Editing a minibinder against tRNA-specific adenosine deaminase

The target was a tRNA-specific adenosine deaminase from the Terrabacteria group, an enzyme that converts adenosine to inosine in tRNA. The binding site spanned several loops and two helical stretches, including a helix near the C-terminus with both hydrophobic and basic side chains. All structures and outcomes here are computed predictions, and none was confirmed by experiment.

Target sequence: MKKAFVEGCSGVKDHSYYMEMALEEARRAYAKGEVPIGAVLVIGDKVVAKAHNTREENQQALNHAEILVIKESCEKQGFWRLDNSYLYTTVEPCVMCSGAIVQARIENVIYGASDPKYGCCGSCIDLVGENKFNHQAKIISGVLEEECSILMKNFFKELRERKKK

Starting minibinder, 87 residues: GREFRSLEEAYEAYQEAREEALRQGLYGEAARRLEEDIEELYEGVKALAGDGEEDVEEFMDAVFMLFYRLNLSVREMMRVWAFVESV

In silico complex, binder last:
Amino acid sequence: MKKAFVEGCSGVKDHSYYMEMALEEARRAYAKGEVPIGAVLVIGDKVVAKAHNTREENQQALNHAEILVIKESCEKQGFWRLDNSYLYTTVEPCVMCSGAIVQARIENVIYGASDPKYGCCGSCIDLVGENKFNHQAKIISGVLEEECSILMKNFFKELRERKKK
Amino acid sequence: GREFRSLEEAYEAYQEAREEALRQGLYGEAARRLEEDIEELYEGVKALAGDGEEDVEEFMDAVFMLFYRLNLSVREMMRVWAFVESV
């Protein structure tokens, strides 16, 4: 009874499970002084890869959590298309990561905190769900939004306070 | 750190820091590009919220997110904040 009821839920609860894993990756980034964004890639209910921002650590413009998790997932699958995939990321993807999502044929993009100014998965523009390209993903926003948002706010606040040294 | 009592005060501090950076010849190109972006963030926050303390934090966090999306490093974000505090 309880199992059947849970399995009958839309997936917001299931999405929260995987978003919490992405958030844990974001906390690892936070601890290293990176902007705290994390991502998880899921295929067939299996977590294929987890990653977080390492832009500062590796001095790499491309080292966003989404790019890293896509790259690792393709390596593990042995193929560049990620069919039947769910990408969970704590902050709305930017233009670069949205392009990677389309190229990897990711079918589902789930994010926590929106980025009104430069978010490319529905806020500023929608590059993955309603586009004129040759692939469209489903978008779900707002999963653990407050938790994802607070982590970002705490990081920026810490930067403003740390500077006084 | 500096604390702002209103959204308008925070907005004005960021724009004043930008103008001072231009006068000193520091961050000139970055400071010019930020004028419109900061104004848009201010207007957006103002349209969605009142003048409470939470509105100020929302604006300040949005500006830092803007710095991140403009591909500023963490160190550069802290340097820009130093200008804001100095005005």

The starting binder met the target mainly through helices 3 and 4 and the loop between them. Its F64, M65, V74, M77 and M78 lay against a hydrophobic patch formed by target M152, F155, F156 and L159. Binder Y68 and R69 reached toward the target's loops, while acidic residues on helices 2 and 3 paired with target K117 and R160.

The first step was F64A+A82I, and the predicted hold on the target loosened greatly. Binder F64 on helix 3 had rested against target F156, L159 and R160, while A82 on helix 4 only grazed target K163. The variant could not be placed reliably on the target. Removing an aromatic ring from a hydrophobic patch is a plausible cause, but the two edits were not separated.

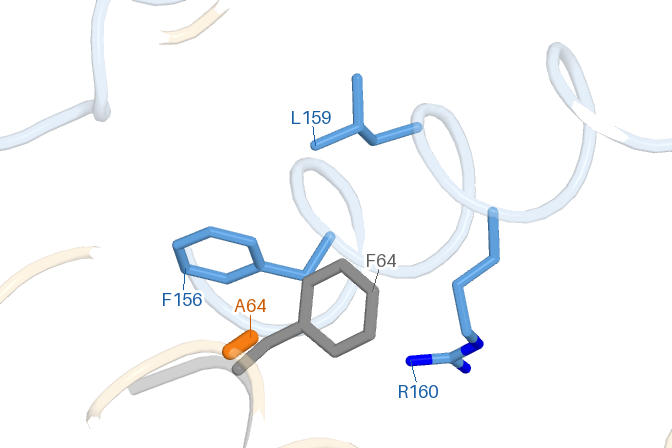
Binder F64A beside target F156, L159 and R160, with the old side chain in gray, the new one in orange and target residues in blue. Each close-up shows one of several predicted models, with close polar atoms joined by dashes; the description keeps to bonds found in a majority of the models.

Applied to the starting binder, M65Q+A82Y was predicted to be very detrimental to binding. Binder M65 on helix 3 had fitted against target D115, M152 and F156, and no dependable complex emerged after the change. Glutamine has a similar length to methionine, but its polar amide may suit that partly greasy surface poorly. The bulky tyrosine at 82 could also have contributed.

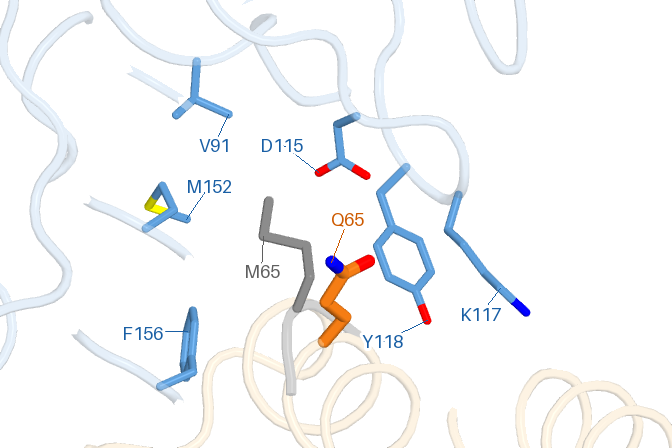
Binder M65Q among target V91, D115, K117, Y118, M152 and F156.

The L72Q variant was modelled as binding far less tightly than the starting design. Binder L72, in the loop between helices 3 and 4, had hydrogen bonded to target R55 through its backbone. Glutamine keeps that backbone, so the contact does not explain why the variant's placement became uncertain. Perhaps the leucine side chain helped hold the loop in shape.

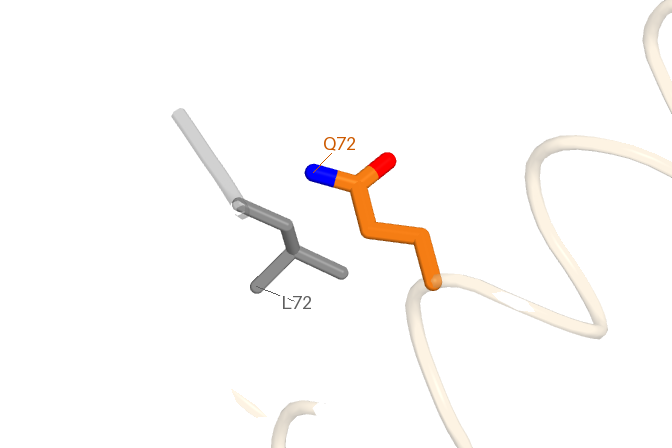
Binder L72Q, with the variant laid onto the earlier design's pose.

When F64L+R69N was introduced, predicted binding declined sharply. Binder R69 on helix 3 had formed a salt bridge with target D115, hydrogen bonded to the backbone of target E92 and lain against target C94 and Y118. Asparagine lacks arginine's reach and charge, and leucine at 64 offers no ring to target F156. Either loss could explain why no convincing bound arrangement was found.

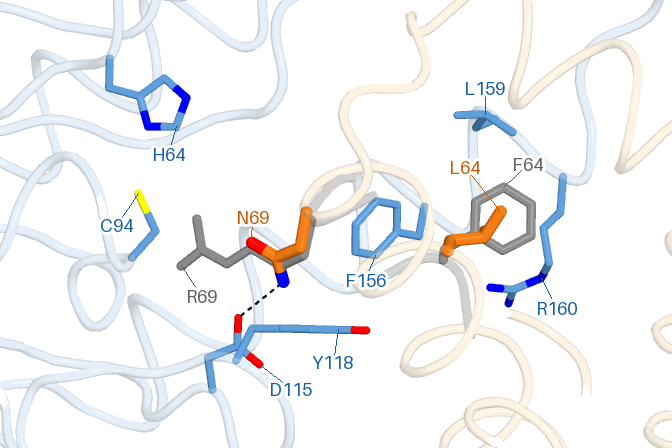
Binder R69N and F64L with target H64, C94, D115, Y118, F156, L159 and R160.

A82V alone gave lower predicted affinity than the starting design. The alanine had brushed target K163, whereas the valine brushed target K164, and binder M78 lost its contact with target K163. These peripheral shifts explain little. Valine is less comfortable in a helix than alanine, so the cost may have arisen within helix 4.

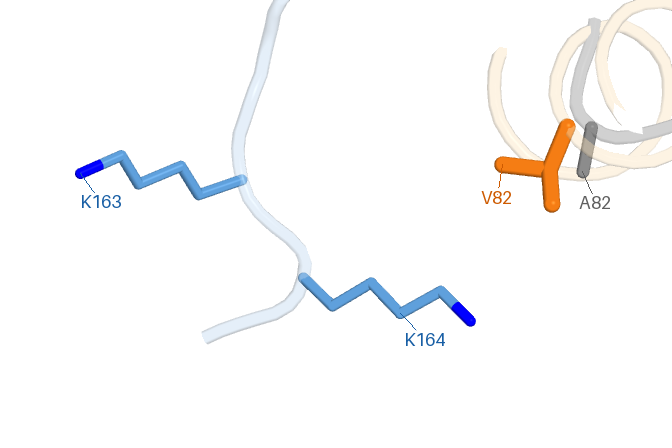
Binder A82V near target K163 and K164.

With L41M+A82V, the binder's computed grip became much weaker. Binder L41 on helix 2 had made no consistent contact with the target, and the variant had no trustworthy placement. Since A82V alone had cost less, the methionine probably added to the damage, possibly by disturbing the binder's own packing.

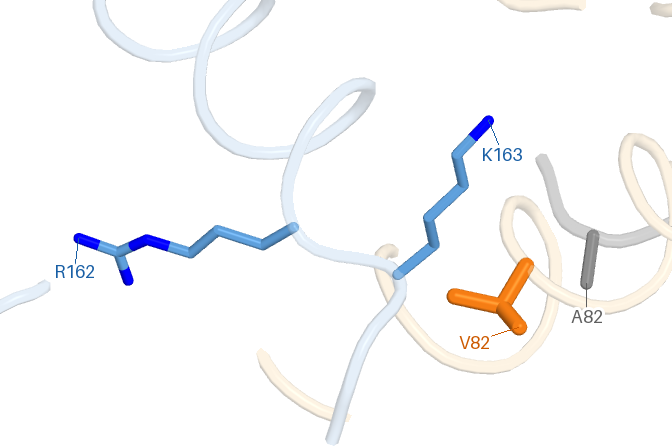
Binder A82V near target R162 and K163.

L70F was predicted to benefit binding. The leucine on helix 3 had only skimmed target Y118, whereas phenylalanine packed against it, plausibly because a broad ring offers more surface to a tyrosine. Binder D37 also settled against target Y118 and binder L66 against target K117. Binder M78 again lost target K163, suggesting that this contact was dispensable. The L70F variant became the best design so far.

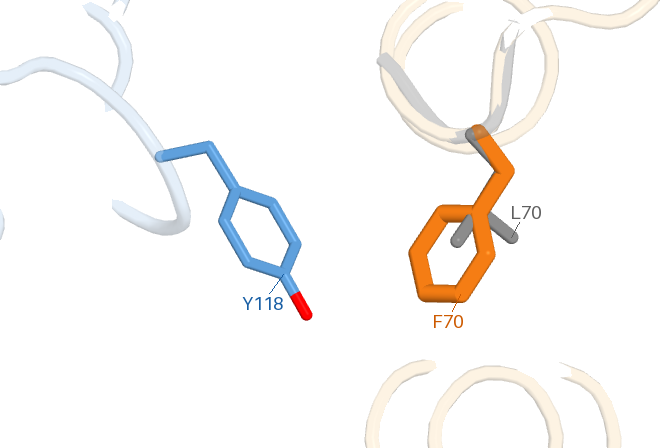
Binder L70F beside target Y118.

Adding F64I+N71D gave a complex predicted to be far less tight than that of the best design so far. Binder N71, in the loop, had hydrogen bonded to target R55. An aspartate might in principle pair with that arginine, but the modelled complex was too uncertain to show new contacts. Isoleucine also removed the ring at 64, so the effect of N71D itself remained unknown.

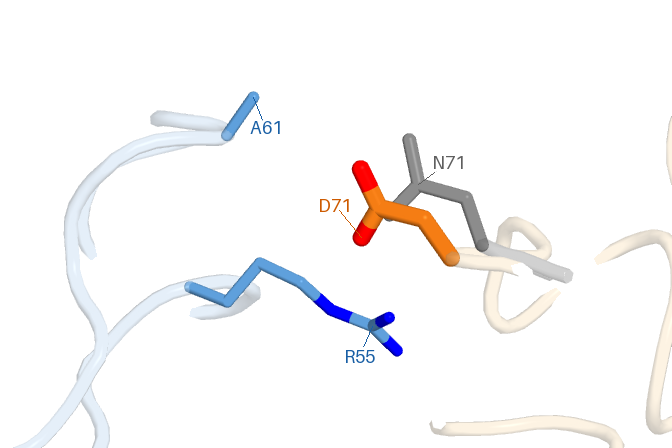
Binder N71D laid onto the earlier design's pose, with target R55 and A61.

When V45F+D61N went in, predicted binding improved. On helix 3, binder N61 stayed against target K153 and replaced the aspartate's salt bridge to target R160 with a hydrogen bond. Binder E58 gained packing and a salt bridge with target K153, and binder R33 gained a hydrogen bond to target Y118. Position 45 on helix 2 had no lasting target contact before or after. Removing a charge may have eased repulsion among the binder's E57, E58 and D61, or F45 may have adjusted the fold. Both edits were carried forward with L70F, without either earning sole credit.

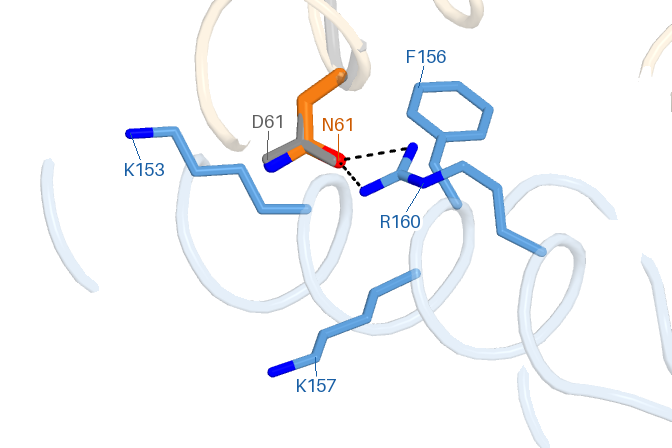
Binder D61N with target K153, F156, K157 and R160.

For Y68L+M78I, expected affinity was much lower than for the best design so far. Binder Y68 had nestled against target V35, I37 and R55 and hydrogen bonded to target N53, while binder M78 had lain along target L159 and R162. The variant found no reliable position. Both replacements are hydrophobic but shorter, and leucine lacks a hydroxyl, so lost reach or shape at either site may have mattered.

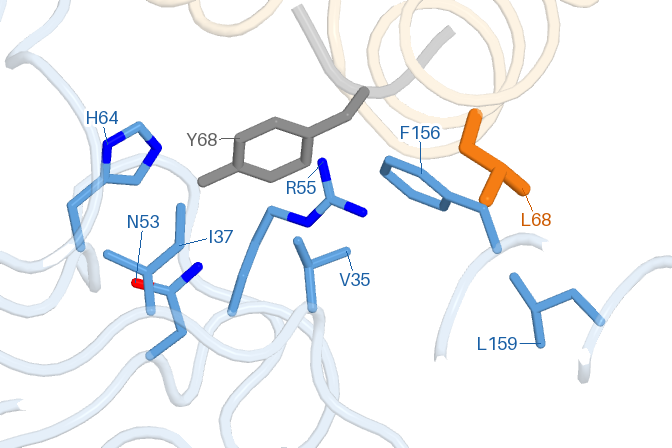
Binder Y68L laid onto the earlier design's pose, with target residues including V35, I37, N53 and R55.

With F64E+Y68L, the modelled hold slackened severely. Binder E64 still touched target F156 and formed a salt bridge with target R160, but it lost target L159. Binder L68 gave up target V35, I37 and N53, instead touching target F156 and making a backbone hydrogen bond to target R55. Binder R69 and F70 picked up new contacts, while R33 and D37 lost interactions with target Y118. The added charge pair apparently could not make up for replacing both aromatic rings.

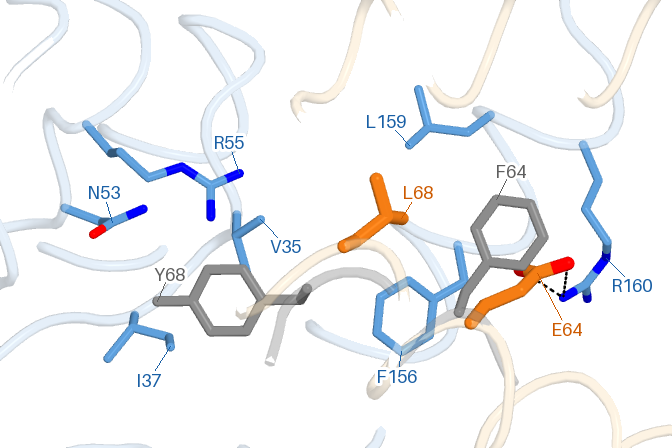
Binder Y68L and F64E with target V35, I37, N53, R55, F156, L159 and R160.

F64M on its own was predicted to be strongly detrimental. Methionine reached the same target residues as phenylalanine, F156, L159 and R160, and the only contact lost was between binder E57 and target K157. That hardly accounts for so large a drop. This step isolated position 64 and suggested that the patch favors a flat, rigid ring over a flexible hydrophobic chain.

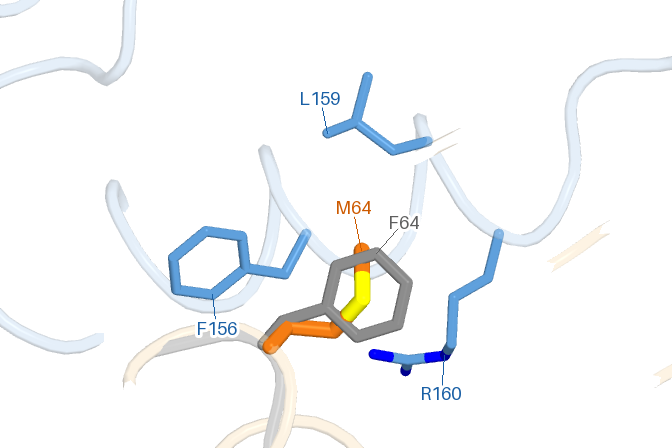
Binder F64M against target F156, L159 and R160.

The L41F+L72R variant was computed to bind much less tightly than the best design so far. Binder L41 had by then been in glancing contact with target K117, and the backbone of binder L72 still bonded to target R55. No clear binding arrangement survived the edits. Arginine could have unsettled the loop or repelled target R55, though the extra bulk at 41 may also have been responsible.

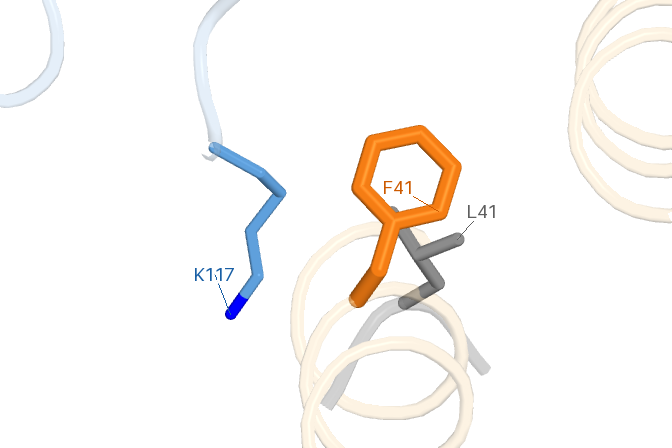
Binder L41F laid onto the earlier design's pose, near target K117.

When F70V was introduced, predicted binding fell steeply. Valine still contacted target Y118, but binder R33 lost its hydrogen bond to that tyrosine and binder D37 no longer packed against it. Together with L70F, this suggested that a large ring at 70 supports the whole arrangement around target Y118 better than a smaller aliphatic side chain does.

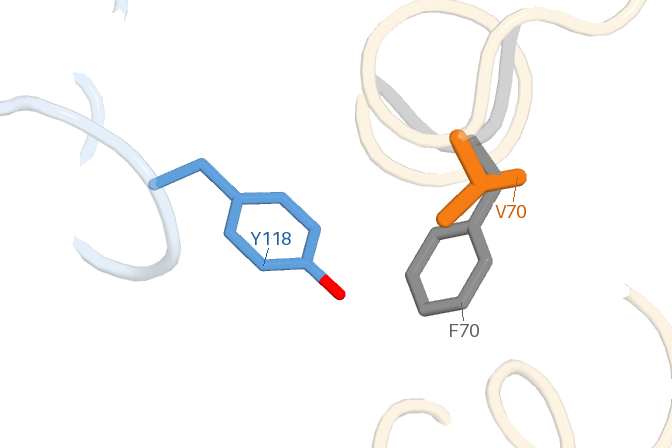
Binder F70V beside target Y118.

Y14F gave higher predicted affinity than the best design so far. Neither residue at this helix 1 position made steady contact with the target, although binder M77 regained the packing on target L159 seen in the starting design. The benefit was presumably indirect, with loss of the hydroxyl perhaps letting the binder's helices fit together better. Y14F was kept.

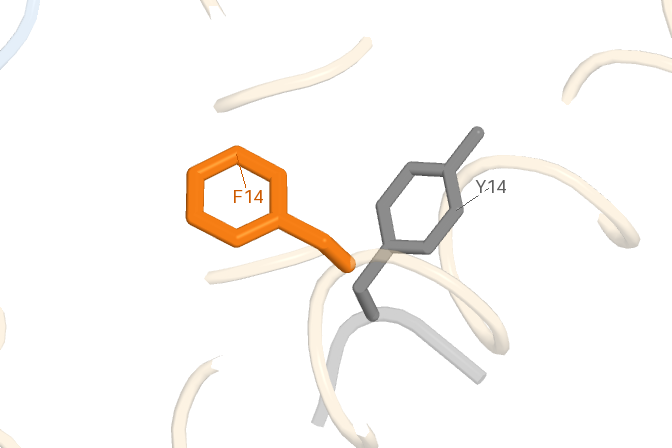
Binder Y14F in close-up.

With Y27L+E85D, the predicted hold was essentially unchanged. Binder position 27, in a loop, had no regular target contact in either form. On helix 4, binder E85 had lightly touched target R160, whereas D85 formed a salt bridge with target K163. Charge pairs at an interface's edge often add little because water competes for them, which may have applied here. Neither edit was kept.

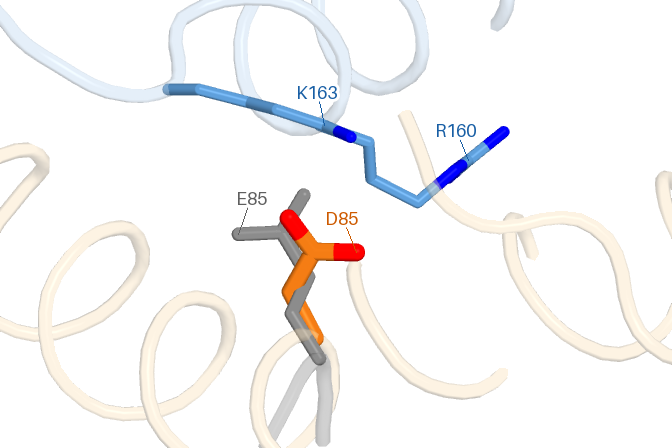
Binder E85D with target R160 and K163.

R32E+E85D was predicted to be detrimental to binding. Binder position 32 on helix 2 did not consistently touch the target with either charge, and this time D85 did not either. The contacts therefore offer little explanation. Reversing the charge at 32 may have disturbed the binder's own electrostatics, but that edit was never tested alone.

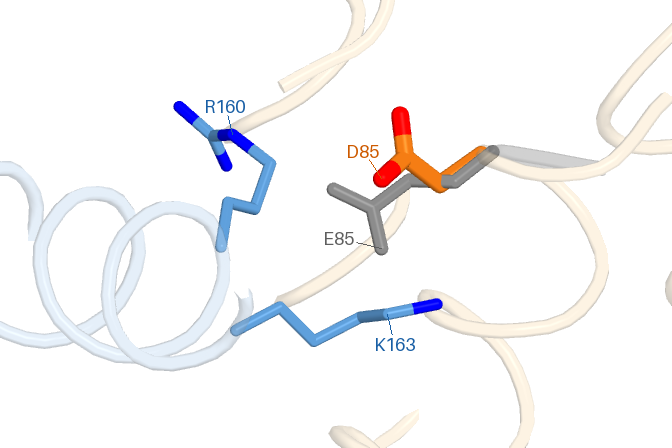
Binder E85D, from the R32E+E85D variant, with target R160 and K163.

The best design overall carried Y14F+V45F+D61N+L70F. It was predicted to bind far better than the start, and its interface was modelled with confidence.

Final sequence: GREFRSLEEAYEAFQEAREEALRQGLYGEAARRLEEDIEELYEGFKALAGDGEEDVEEFMNAVFMLFYRFNLSVREMMRVWAFVESV

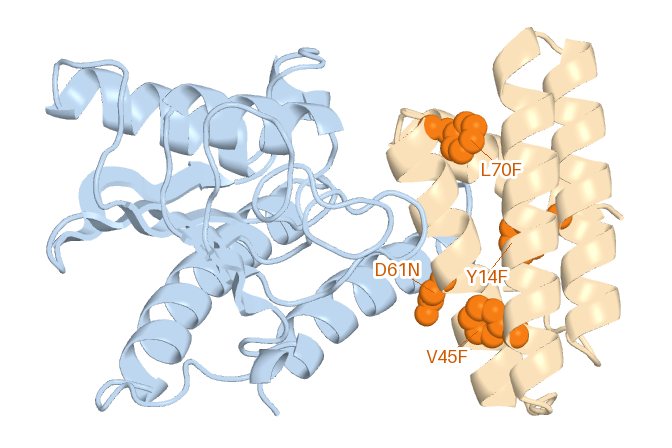
The whole final complex, with the target in pale blue, the binder in pale orange and side chains that differ from the start as orange spheres.

For this target, the predictions favor aromatic side chains along binder helix 3. The clearest cases were phenylalanine at 64, against target F156, L159 and R160, and phenylalanine at 70, against target Y118. They also support keeping binder M65 on target M152 and F156, binder Y68 on target V35, I37 and R55, and the long, positive R69 at target D115 and E92, although those positions were changed only alongside others. On helix 4, binder V74, M77 and M78 gave hydrophobic cover to target L159, and W81 lay against target R160.

Around that core, the modelled interface favors acidic or polar partners for the target's basic residues: binder D37 and E40 for K117, binder E58 for K153, binder E57 and N61 for R160, and binder N71 for R55. Leucine was preferred at binder position 72 and, away from the interface, phenylalanine at 14, while F45 and N61 helped as a pair. The predictions argue against non-aromatic replacements at 64 or 70, polar residues at 72 and valine in place of the small alanine at 82. They also give no reason to trade a well-fitting ring for an extra salt bridge.